Designing a nanobody against a DUF1330 protein

The target is a DUF1330 domain-containing protein from Bacteroidota: MIVYYINSYDIEDEAEFEKYPPKVRPLLEKYGAEVLASDTNALPVEGTARKMNAIIKFPSLEAALQCYNDPEYAAIKEIRHRSVKNCTMVLVKAFEKEL

The starting binder is a nanobody, numbered sequentially along its chain: QVQLVESGGGLVQAGGSLRLSCAASGFTSRLFGAYWYRQAPGKEREWVAAINLRTGSTRYADSVKGRFTISRDNAKNTVYLQMNSLKPEDTAVYYCNVFALLSDFEARDYWGQGTQVTVSA

Co-folded model of the target and the binder:
Amino acid sequence: MIVYYINSYDIEDEAEFEKYPPKVRPLLEKYGAEVLASDTNALPVEGTARKMNAIIKFPSLEAALQCYNDPEYAAIKEIRHRSVKNCTMVLVKAFEKEL
Amino acid sequence: QVQLVESGGGLVQAGGSLRLSCAASGFTSRLFGAYWYRQAPGKEREWVAAINLRTGSTRYADSVKGRFTISRDNAKNTVYLQMNSLKPEDTAVYYCNVFALLSDFEARDYWGQGTQVTVSA
């Protein structure tokens, strides 16, 4: 079952945060992830928008959780924790498409 | 109900060793990751070690590599931190953190209450 991470946060320390994407990219590849969107200037339509908004597709819930809990990510995650605020990361299920 | 209980902290002289335990109860079989963090007085909480509870793969903060070892006993749902060659700068409250999947789409990260480690010069 395909799942998506819907991630949003405010980047507070841009210099520190710049270290994060190149380190996380190999992990995303390892678990078969596909970045569908990664936008630091999303258009706010309603409510309070976060600066960063990303959609990352994973082939399964297992893959998504194994990626998050890969020990390599533990150190990389600390970069995000100290450089961003108001972070939410949620996993959502893909719709089953009918024809 | 899910609980994490740390133990094994205490006072030790520099160069000494301690073994911390984090016993998890009330869990089913779907534990994914376990982590040790520490927080010294006046400092931000920092990550120390991680283990993937399914593969056994581990990773450490640079400040503890070669001195600390994270391990697990899946039969007891217990995670350990063996701390060798302790230094005064290792003085902190140590927290256990576990990521678990309770049902197909119900996940939580759990934190213990912390155990004090004090390393005297």

All structures and binding outcomes here come from computed models of the complex, not from measurements.

The first candidate carries N52Y in CDR2. In the starting design, our initial reference, N52 hydrogen-bonds to target Q66 and rests against P71. Predicted binding under N52Y is severely impaired. The variant cannot be placed reliably on the target, so its contacts are unknown. Tyrosine is probably too long to reproduce the small amide's hydrogen bond.

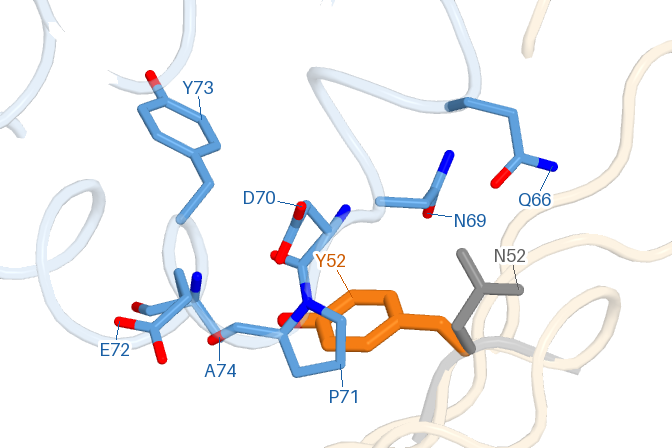
N52Y overlaid on the reference pose, with the old side chain gray, the new one orange, and target residues, including Q66 and P71, blue. The close-ups each come from a single predicted structure, whose polar contacts are dashed; the description keeps to bonds found in a majority of the models.

Next, Y35W in CDR1 is paired with F99Y in CDR3. Y35 hydrogen-bonds to target N69 and touches A74, while F99 lies against target L65, Y68 and N69. The computed verdict is much weaker binding than the reference. No dependable arrangement emerges. Both side chains grow, so crowding near N69 is plausible, but either could be responsible.

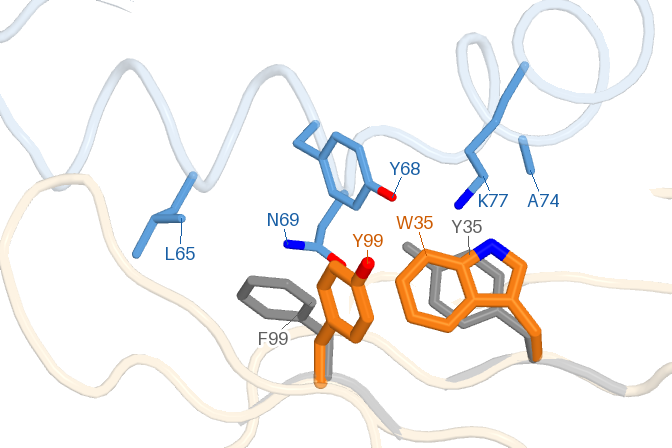
Y35W and F99Y overlaid on the reference pose near target L65, Y68, N69 and A74.

Another candidate combines F32P and F105L. F32 in CDR1 covers target E62, L65, Q66 and N69, and F105 in CDR3 meets target M1, V3, L61, L91 and K93. This variant is predicted to lose much of its affinity, and its placement is uncertain. Proline may distort CDR1, or leucine may cover too little surface.

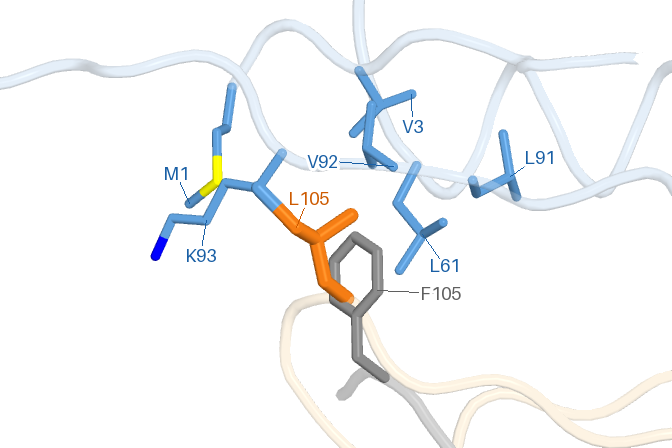
F105L with target M1, V3, L61, L91, V92 and K93.

Now F32Y adds a hydroxyl to the ring beside target L65, while S57T branches a CDR2 serine that touches target P71. Against the reference, the variant is expected to bind far more weakly. There is no trustworthy complex to explain why, and the two small additions cannot be judged separately.

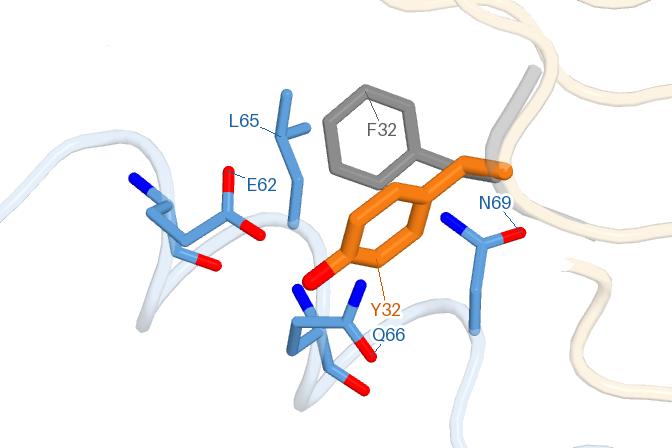
F32Y overlaid on the reference pose near target E62, L65, Q66 and N69.

G33L gives a side chain to a CDR1 glycine that only grazes target N69. Modelled binding is greatly impaired, with no well-defined complex. Glycine needs little room and permits unusual backbone angles, and leucine may forfeit either advantage.

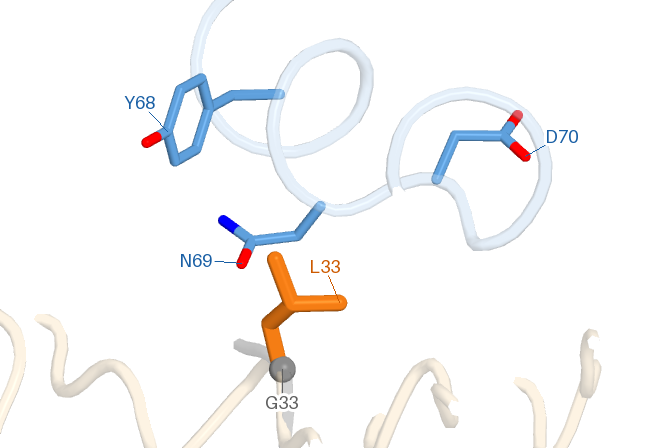
G33L overlaid on the reference pose near target Y68, N69 and D70.

L101I alters a CDR3 leucine that lies against target L61 and L65. The prediction is a large weakening relative to the reference. The new contacts cannot be established. Isoleucine has the same size but branches closer to the backbone, suggesting that shape matters here as well as hydrophobicity.

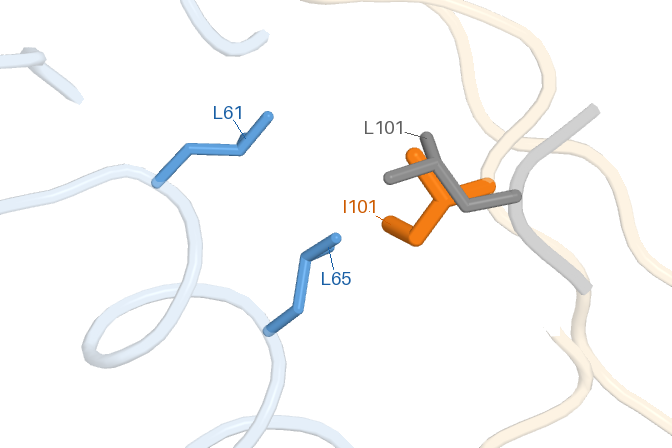
L101I overlaid on the reference pose near target L61 and L65.

A50N replaces a CDR2 alanine whose methyl group sits on target P71. The variant suffers a large loss of predicted affinity and finds no convincing position. A larger, polar amide probably fits poorly against the nonpolar proline ring.

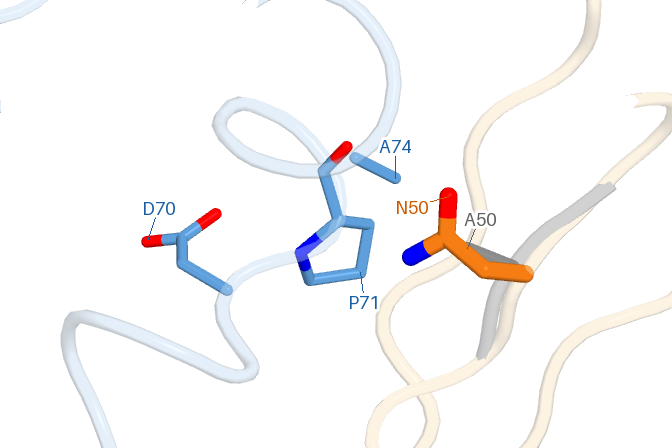
A50N overlaid on the reference pose near target D70, P71 and A74.

D104L removes a charge from CDR3, at a residue that just brushes target L61. Compared with the reference, the variant is modelled as binding far more weakly. Its placement is unresolved, and so slight an original contact does not explain the loss. Aspartate may help maintain the loop's shape.

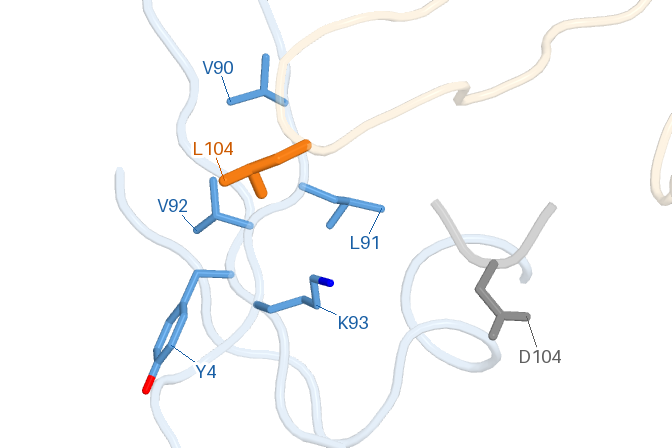
D104L overlaid on the reference pose near target Y4, L91, V92 and K93.

T58M and R59P change neighbours in CDR2. T58 scarcely reaches target P71, whereas R59 lies along P71 and E72 and forms a salt bridge with the latter. Predicted binding under this pair is severely impaired, leaving no reliable geometry. Proline removes the charge and may disturb the backbone, although methionine could also contribute.

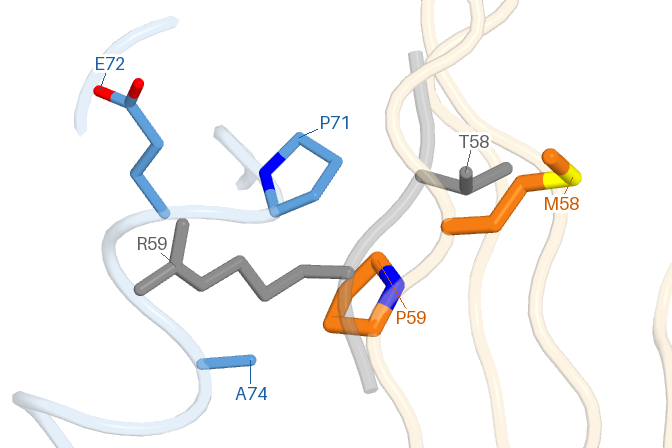
T58M and R59P with target P71, E72 and A74.

The next candidate joins Y35I with R54Q. Y35 hydrogen-bonds to target N69 and contacts A74, and R54 in CDR2 forms a salt bridge with target E62. The variant gains predicted affinity and becomes the reference. I35 only skims target A74 and K77, while Q54 settles against target Q66. Losing these polar bonds does not obviously explain a gain, and neither substitution can take the credit alone.

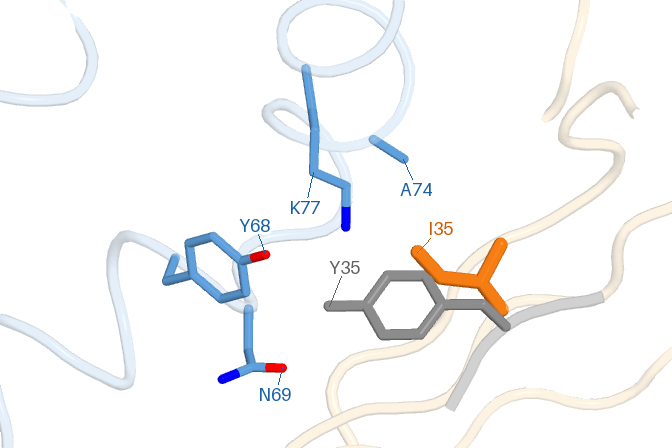
Y35I with target Y68, N69, A74 and K77.

F32L shrinks the side chain that spans target E62, L65, Q66 and N69. The computed verdict is improved binding, so L32 is carried forward. Leucine's packing is confined to L65. Elsewhere, binder F105 picks up target V3, L91 and V92, while binder R59 loses its salt bridge and L101 leaves target L65. The smaller residue may let the whole nanobody sit differently.

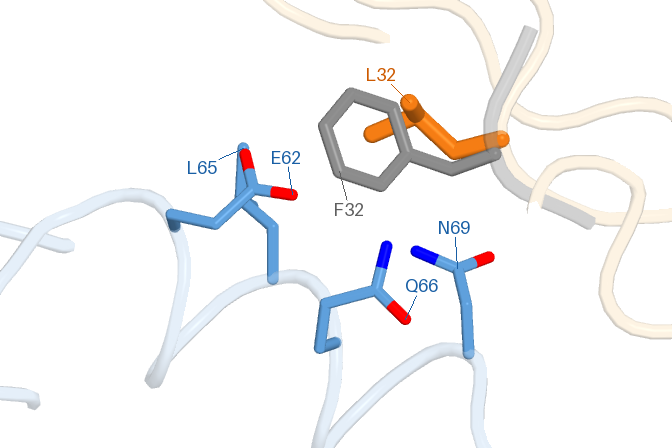
F32L with target E62, L65, Q66 and N69.

F99R puts a charged side chain in place of the ring against target L65, Y68 and N69. The variant is expected to lose a great deal of affinity. No credible complex results, probably because arginine is costly to bury against leucine and tyrosine without a nearby countercharge.

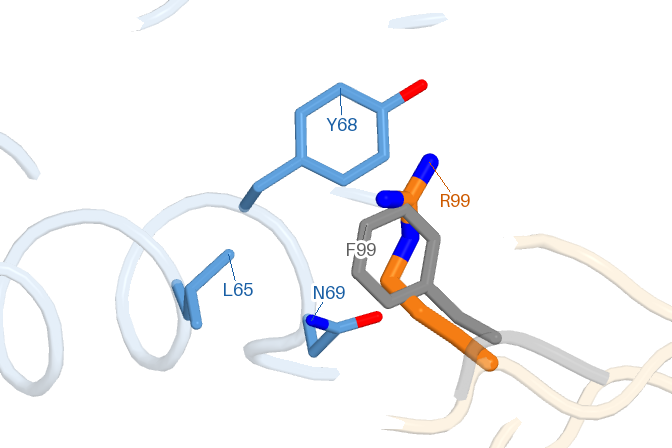
F99R with target L65, Y68 and N69.

L32Y returns a ring to the position where leucine contacts target L65. Variant and reference are predicted to bind about equally, so L32 stays. Y32 hydrogen-bonds to target E62 and lies against E62, L65 and N69. Binder R59 regains its salt bridge and L101 its contact with L65, but F105 leaves target L91 and V92. These changes may cancel. Tyrosine is tolerated here, so the earlier F32Y and S57T result may reflect the threonine or the different surrounding sequence.

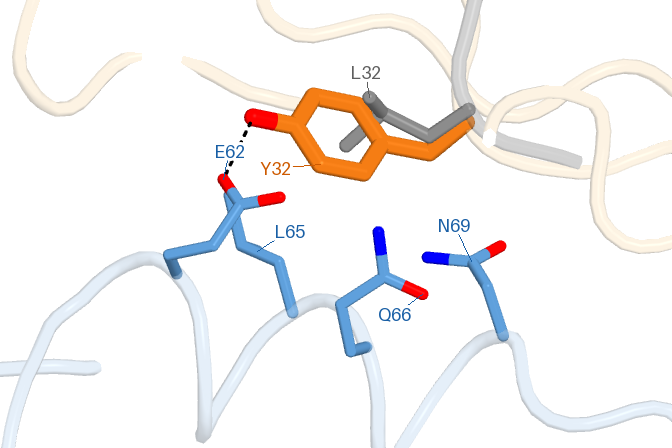
L32Y with target E62, L65, Q66 and N69.

F105Y adds a hydroxyl to the ring resting on target V3, L61, L91, V92 and K93. Predicted binding under F105Y is improved, and this candidate becomes the reference. Y105 keeps only a glancing contact with K93, while binder L32 gains target N69 and L101 regains target L65. The more polar ring may favor solvent, letting the other residues settle against the helix.

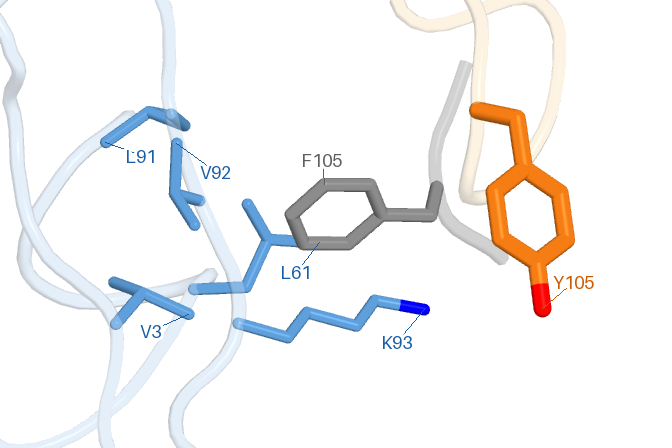
F105Y with target V3, L61, L91, V92 and K93.

A50L enlarges the alanine on target P71 while keeping it nonpolar. The prediction is much weaker binding than the reference, with no clear placement. Since asparagine and leucine both fare badly here, size is the likelier problem than polarity.

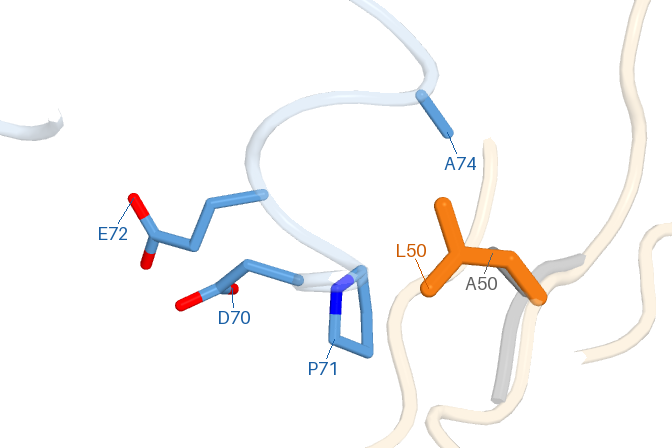
A50L overlaid on the reference pose near target D70, P71, E72 and A74.

I35Y restores the original tyrosine where isoleucine lightly touches target A74 and K77. The variant roughly keeps its predicted affinity, and the reference retains I35. Y35 again hydrogen-bonds to target N69 and contacts A74, and binder N52 gains a hydrogen bond to the N69 backbone. Such bonds may only repay the cost of displacing water.

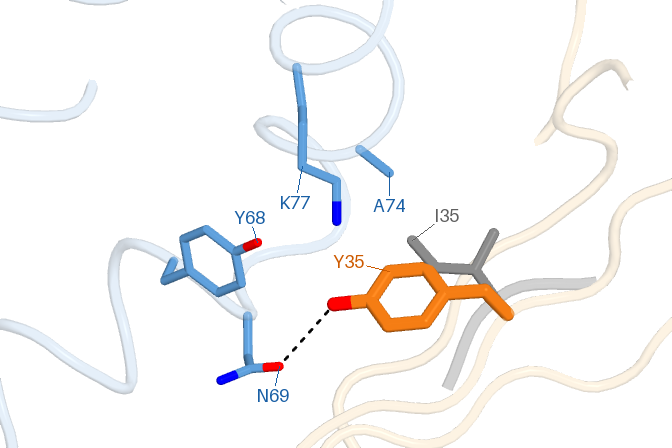
I35Y with target Y68, N69, A74 and K77.

I35Y now comes with R59G, which removes the side chain lying along target P71 and E72. This variant and the reference are expected to bind about the same, and neither substitution is kept. Y35 recovers its contacts with target N69 and A74, G59 hardly reaches P71, and binder L32 loses N69. The changes could offset each other, or each could matter little.

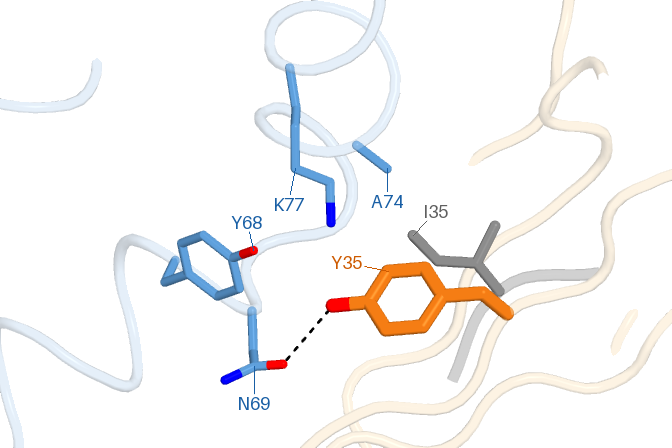
I35Y with target Y68, N69, A74 and K77.

R59G alone removes the same arginine from target P71 and E72, leaving I35 in place. Modelled binding is essentially preserved, and the reference stands. Again G59 just grazes P71 and binder L32 loses target N69. The arginine thus seems dispensable in this background, so the earlier T58M and R59P result may owe more to proline or methionine than to lost charge.

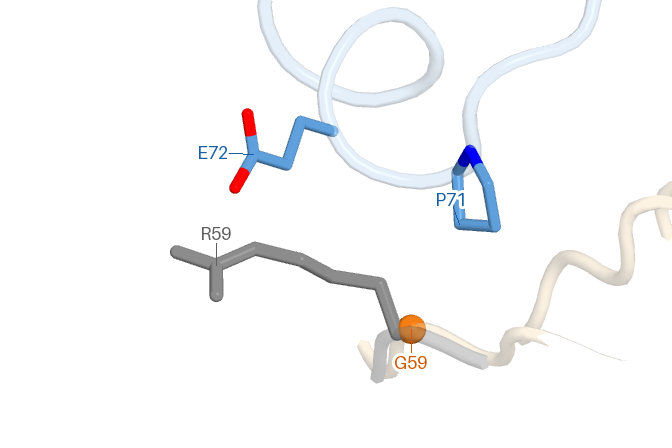
R59G with target P71 and E72.

The best design carries F32L, Y35I, R54Q and F105Y, and is predicted to bind far better than the start: QVQLVESGGGLVQAGGSLRLSCAASGFTSRLLGAIWYRQAPGKEREWVAAINLQTGSTRYADSVKGRFTISRDNAKNTVYLQMNSLKPEDTAVYYCNVFALLSDYEARDYWGQGTQVTVSA

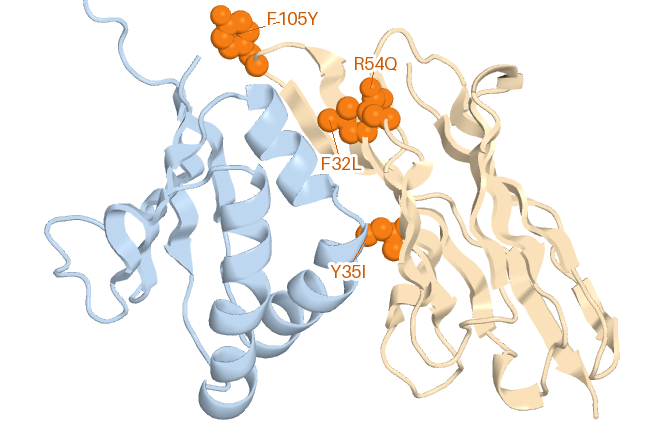
The final complex, with the target pale blue, the binder pale orange and the substituted side chains as orange spheres.

The predictions favor a binder that fits closely against the target's helical surface from L61 to E78. Hydrophobic binder residues L32, F99 and L101 gather around target L65, with F99 also reaching Y68 and N69. Small binder residues A50, N52 and S57 surround target P71, and N52 hydrogen-bonds to Q66. Framework W47 covers target A74, A75 and E78, and binder R30 forms a salt bridge with target E62, although neither binder position is varied here.

On the binder, the models prefer leucine to phenylalanine at position 32, with tyrosine comparable to leucine, and tyrosine to phenylalanine at 105. Position 35 accepts isoleucine or tyrosine, and 59 accepts arginine or glycine. They disfavor added bulk at G33, A50 and N52, arginine at 99, isoleucine at 101 and leucine at 104. Overall, they favor preserving the fit around target L65 and P71 over adding hydrogen bonds or salt bridges.